Designing a minibinder against HesB

A phenylalanine sits on a helix of HesB, an Fe-S cluster assembly protein from Bacilli. It is the lone aromatic residue in a site rich in aliphatic and acidic side chains.

The target sequence is MNITNEAIDFMKDALVEEEIKSVRICTEAGCCGPTLGLIVAAPEATDDVKDFNGLTFAVANDAEAMAENVTLDVESTEDGVSLVLRGLQQTC

The starting minibinder, 85 residues long, is MKFKFASIFLRREKTKEYFFKFKVFDENGNYIQRFTQYLDKNGNIIRYSKKIKYKDEIIKQVNRLMAERKFKTFKEYLGKFGLFQ

In silico complex, binder last:
């Protein structure tokens, strides 16, 4: 899974008031089957863990295949800024 | 008064709490405030982290943006909690 510097900074800013400075990418039930979710949680033993200047980022073992070619990025529009998953294919 | 937003939807694993974190800007891009909206498992708002300046107008605009799928990229994280009614 790829993460842009913009996405790292966005998540670090979003967690500024949180006591846990770590996020996990995990599988979640979606409207059209399994999808990826972002949760505030400490890494688990089997996670693929990386540190980005104080942001701990973990990919759950069961999410690795789905996330392999996915990029977590930031998209700016005139209405604001949002996190996006680029390359995530919806099966519905 | 029109606002711009940076927002992220998160879930706290141990508590199963769901929450939106918002950072709010005016139409010129000047920072105004940030706050957290906490939700139950059904998507109902439980509480806010703090008192919100311009609350009625900000919540109105947030609901409109979510309904118009301005936050559609966050749907890729959110799952099925009905937060975009």
């Amino acid at each position: 899974m790829n993460i842009t510097n913009e996405a790292i900074d966005f998540m670090k800013d979003a967690l500024v008031e949180e006591e846990i400075k770590s996020v996990r990418i995990c599988t979640e039930a979606g409207c059209c089957g399994p999808t990826l979710g972002l949760i505030v949680a400490a890494p688990e033993a089997t996670d693929d863990v990386k540190d980005f200047n104080g942001l701990t980022f973990a990919v759950a073992n069961d999410a690795e295949a789905m996330a392999e070619n996915v990029t977590l990025d930031v998209e700016s529009t005139e209405d604001g800024v949002s996190l996006v998953l680029r390359g995530l294919q919806q099966t519905c | 008064m029109k606002f711009k937003f940076a927002s992220i939807f998160l879930r706290r694993e141990k508590t199963k709490e769901y929450f939106f974190k918002f950072k709010v800007f005016d139409e010129n891009g000047n920072y105004i405030q940030r706050f957290t909206q906490y939700l139950d498992k059904n998507g109902n708002i439980i509480r806010y982290s703090k008192k919100i300046k311009y609350k009625d107008e900000i919540i109105k605009q947030v609901n409109r943006l979510m309904a118009e799928r301005k936050f559609k990229t966050f749907k890729e994280y959110l799952g099925k909690f009905g937060l975009f009614q």

Each round mutates the best design so far, the incumbent. Nothing here is measured in an experiment: structures and binding effects alike are computational predictions.

Round 1 changes E to D at position 76, in the binder's second helix, where it has no steady target contact. The predicted interaction is preserved. The pose shifts, D76 also finds no partner, and the starting design stays.

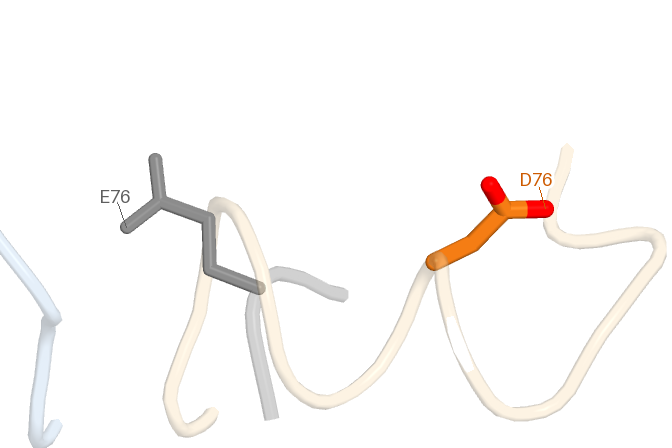
E to D at position 76, old binder overlaid on the new pose, with the old side chain gray and the new orange; target residues, blue elsewhere, are too distant to draw. Throughout, dashed lines are the polar contacts of just the one model drawn; the text follows the consensus of the predictions, so the two can differ.

Round 2 changes R to N at position 34, on the third strand, where arginine makes a salt bridge and a hydrogen bond with target D13. Set against the incumbent, its predicted binding is inferior. No reliable pose emerges, probably because short, neutral asparagine cannot replace the charge pair.

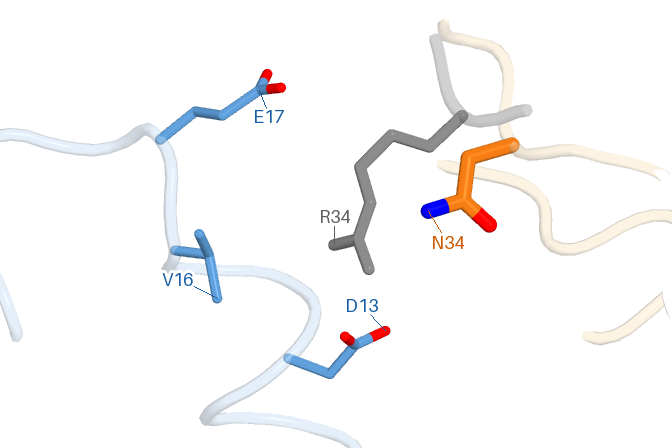
R to N at position 34, with target D13, V16 and E17.

Round 3 combines A to M at position 6, K to M at 21, F to D at 74 and K to Y at 80. A6 rests on target F10, and K21 meets target A14 and pairs with E18; the others lack steady contacts. The set is predicted to make a poorer binder. Its placement is uncertain, and the lost charge pair is only one possible cause.

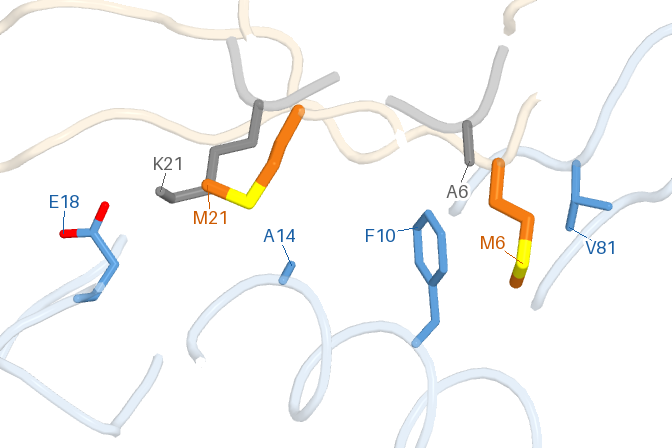
K to M at position 21 and A to M at 6, with target F10, A14 and E18.

Round 4 changes L to F at position 65, in the first helix, against target D79. Predicted affinity holds steady, so leucine stays. In a shifted pose, the ring also reaches target G80 and binder K2 pairs with target E78, to no evident benefit.

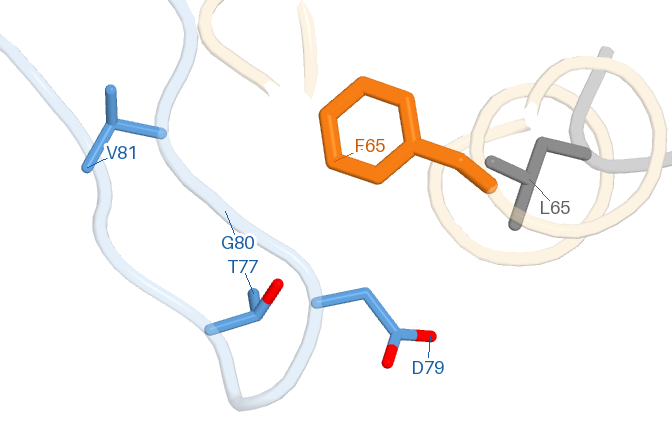
L to F at position 65, with target T77, D79, G80 and V81.

Round 5 combines R to D at position 12, K to E at 21, T to S at 73 and E to D at 76. R12 and K21 form salt bridges with target E18, while the others have no stable partner. The variant loses predicted affinity and has no dependable pose. Acids facing E18 would plausibly repel it, though no mutation is isolated as the cause.

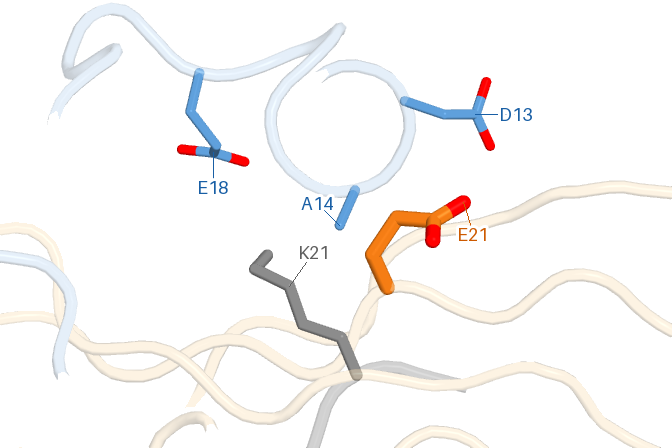
K to E at position 21, with target D13, A14 and E18.

Round 6 changes L to M at position 10, on the first strand, against target L38 and V40. The modelled interaction is strengthened, and this becomes the incumbent. Flexible methionine also reaches target V23, suggesting a better fit to this hydrophobic patch. Binder R11 gains a backbone hydrogen bond to target L38, while binder E13 loses its own to V40.

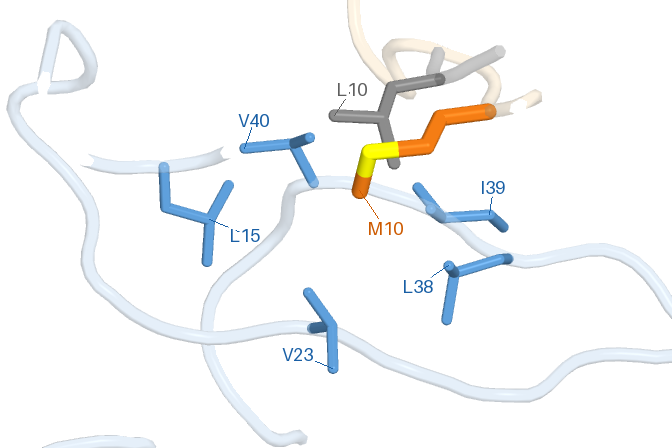
L to M at position 10, with target V23, L38 and V40.

Round 7 changes I to F at position 8, a first-strand residue nestled among target F10, A14, L38 and L83. Predicted binding is far inferior to the incumbent's. The binder cannot be placed with confidence, perhaps because the ring is too bulky for this pocket.

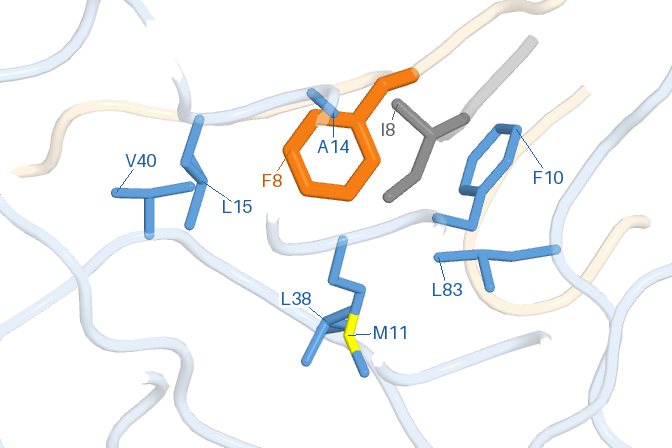
I to F at position 8, with target F10, A14, L38 and L83.

Round 8 changes F to L at position 5, whose backbone hydrogen-bonds to target D79 and V81. This is predicted to leave a poorer binder. Those bonds survive, but binder K2 loses its salt bridge to target D79, so the effect may be indirect.

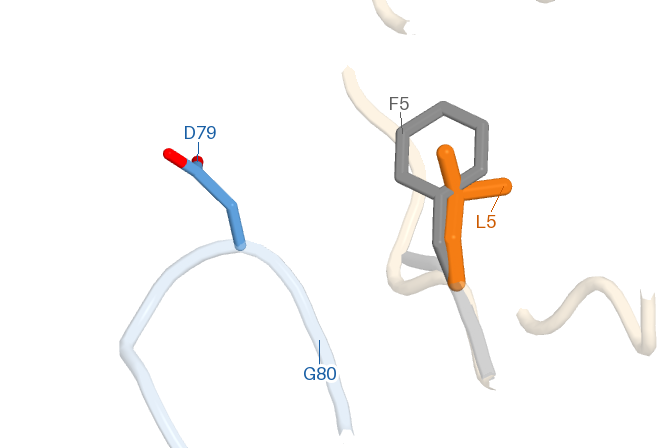
F to L at position 5, with target D79 and G80.

Round 9 changes S to K at position 7, whose backbone pairs with target V81 and L83. Predicted affinity goes up, and the mutation is kept. Lysine retains the pairing, lies against target S82 and hydrogen-bonds to it, which may explain the gain. Binder L83 also gains a backbone bond to target L85.

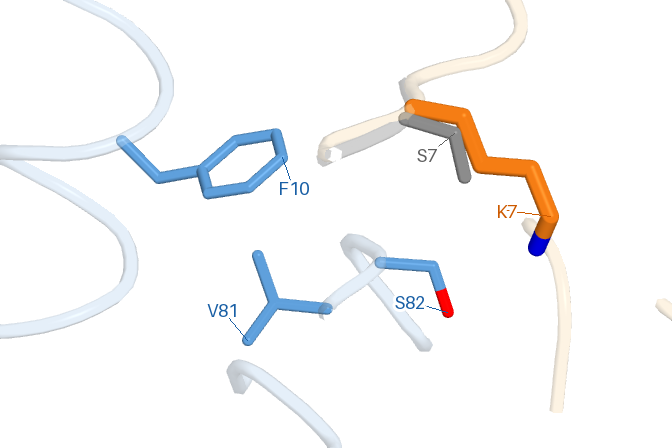
S to K at position 7, with target F10, V81 and S82.

Round 10 again changes E to D at position 76, which now grazes target C31. The variant keeps its predicted affinity and is not adopted. D76 has no lasting contact, and the hydrogen bonds gained in round 9 disappear, suggesting they are not essential.

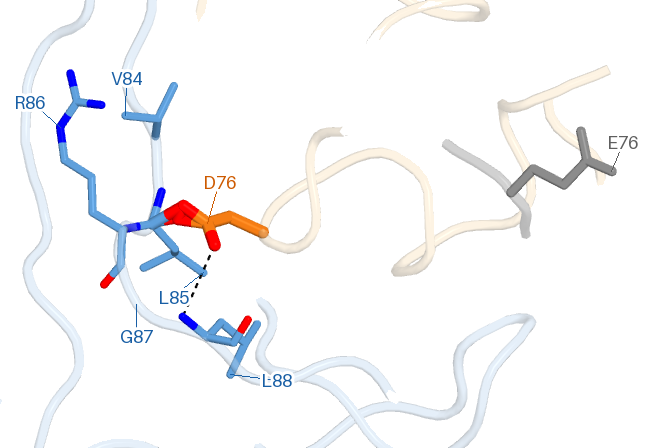
E to D at position 76, old binder overlaid on the new pose, with target V84 through L88.

Round 11 changes L to I at position 83, a binder loop residue touching target G37, L38 and L85. The computed interaction is preserved, and the incumbent stays. Isoleucine keeps only the packing against L85, so this loop's other contacts seem to contribute little.

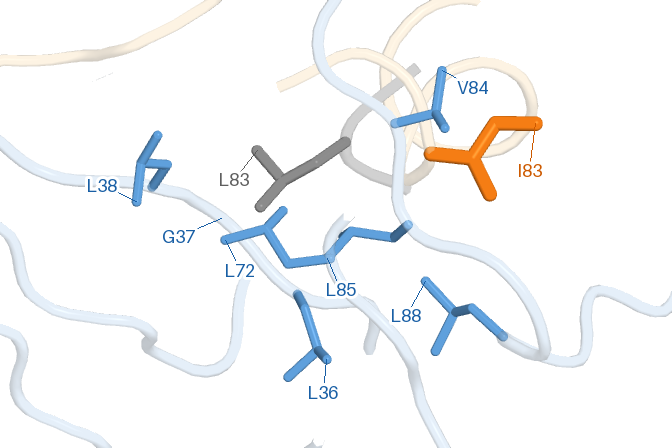
L to I at binder position 83, with target G37, L38 and L85.

Round 12 changes M to F at position 10, currently against target L38 and V40. Compared with the incumbent, predicted binding is inferior. The ring adds target L15 and V23, so lost packing does not explain the result; a rigid side chain may simply fit less comfortably.

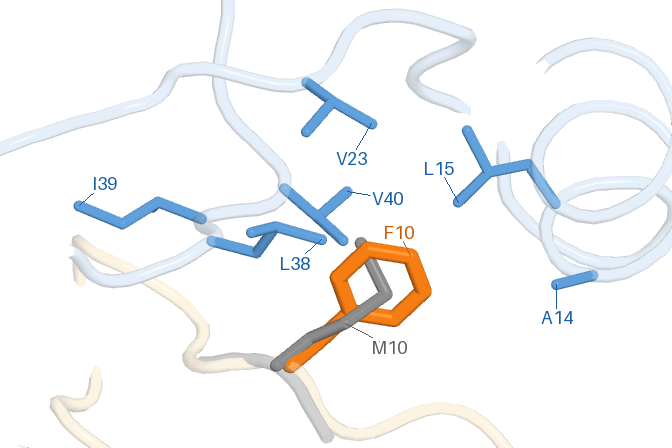
M to F at binder position 10, with target L15, V23, L38 and V40.

Round 13 combines K to S at position 75, E to D at 76, L to K at 83 and F to Y at 84. Binder K75 and E76 brush target C31, binder L83 contacts target G37, L38 and L85, and binder F84 skims L85. The set is predicted to make a better binder, and all four are carried forward.

None of the new residues holds a steady contact. Instead the pose shifts: binder F74 meets target I25, binder M10 reaches target L15, and binder K72 pairs its backbone with target L85. The gain may come from this rearrangement, but no single mutation can take the credit.

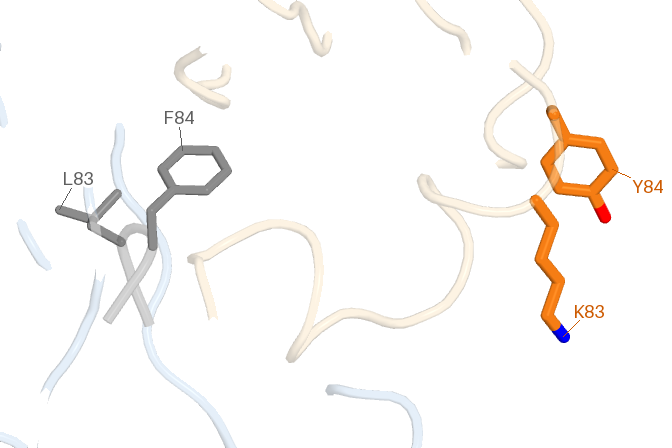
L to K at position 83 and F to Y at 84, old binder overlaid on the new pose, with no target residue near enough to draw.

Round 14 changes G to S at position 79, a loop residue lightly touching target C31. Predicted affinity goes down. Serine finds no steady partner, the pose moves, and the new M10, K72 and F74 contacts are lost. Glycine may permit a backbone shape that arrangement needs.

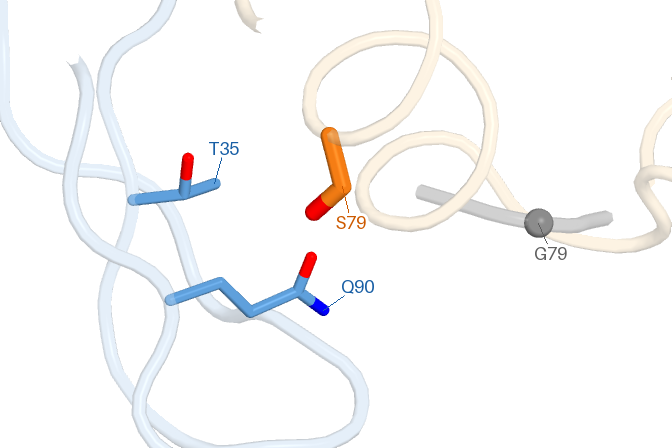
G to S at position 79, old binder overlaid on the new pose, with target T35 and Q90.

Round 15 changes K to R at position 23, on the second strand, salt-bridged to target D13. The variant loses predicted affinity. Arginine keeps the bridge and adds packing against D13, so the contacts leave this unexplained.

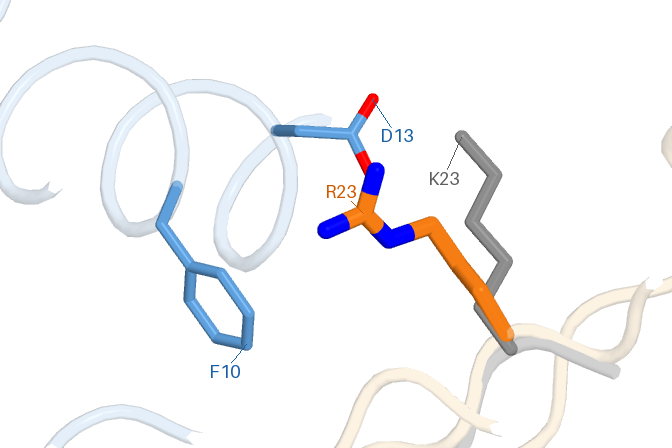
K to R at position 23, with target F10 and D13.

Round 16 changes I to L at position 8, still among target F10, A14, L38 and L83. The predicted interaction is greatly weakened. Leucine misses L38, the pose shifts, and binder K2 loses its bridge to target D79. Taken with round 7, this suggests the pocket selects for isoleucine's branching as well as its size.

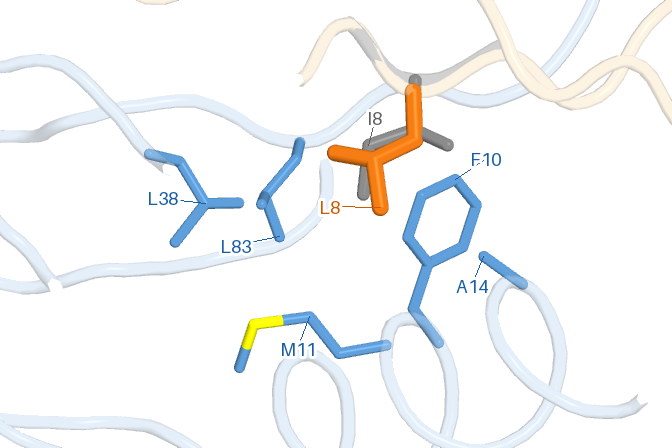
I to L at position 8, with target F10, A14, L38 and L83.

Round 17 combines A to F at position 6, R to H at 64, R to K at 69 and F to L at 71. A6 touches target F10, R64 pairs with target D79, and R69 brushes the target's strands. F71 lies on target V84 and R86, its backbone bonded to E75. Predicted binding is far inferior to the incumbent's.

In a shifted pose, F6 still meets target F10, but H64 and K69 disengage, L71 makes only glancing contact, and binder I8 loses target A14 and L38. Crowding at position 6 and the lost anchors are all plausible causes.

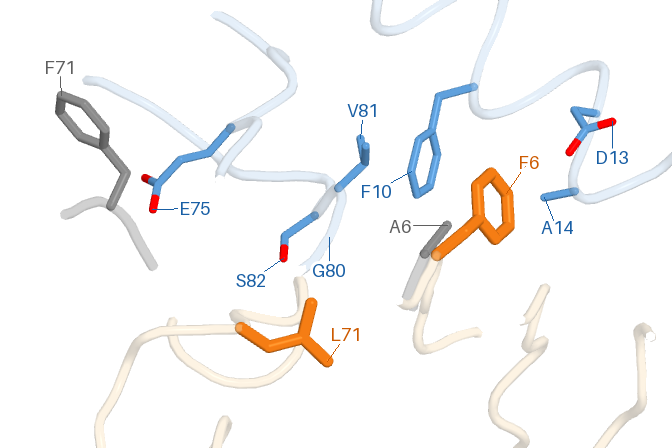
A to F at position 6 and F to L at 71, with target F10, E75, V81 and S82.

The best design is the one from round 13, predicted to bind far better than the start. It carries K7, M10, S75, D76, K83 and Y84, and its sequence is MKFKFAKIFMRREKTKEYFFKFKVFDENGNYIQRFTQYLDKNGNIIRYSKKIKYKDEIIKQVNRLMAERKFKTFSDYLGKFGKYQ

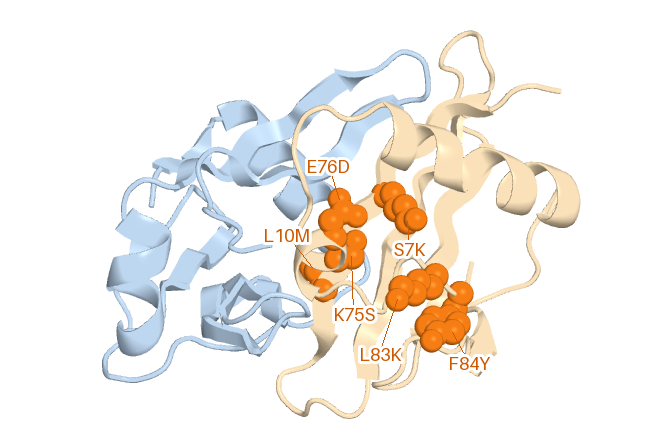
The final complex, with the target pale blue, the binder pale orange and side chains that differ from the start as orange spheres.

For this target, the predictions favor a binder strand that pairs its backbone with the target's strands and presents well-fitted hydrophobic side chains: isoleucine at 8 above all, and flexible methionine at 10. They also prefer phenylalanine at 5 and lysine at 7. Alanine at 6 looks prudent, though larger residues appear only alongside other mutations.

Around that core, the models favor positive charge facing the target's acids: binder R12 and K21 at E18, K23 and R34 at D13, R11 at E28, and K2 and R64 at D79. Binder F71, F74 and Y77 cover a further, largely hydrophobic surface, apparently helped by glycine at 79. The predictions argue against aromatic rings at 8 or 10, against removing or reversing the charges facing target D13 and E18, and against assuming that a conservative swap at 8 or 23 is harmless.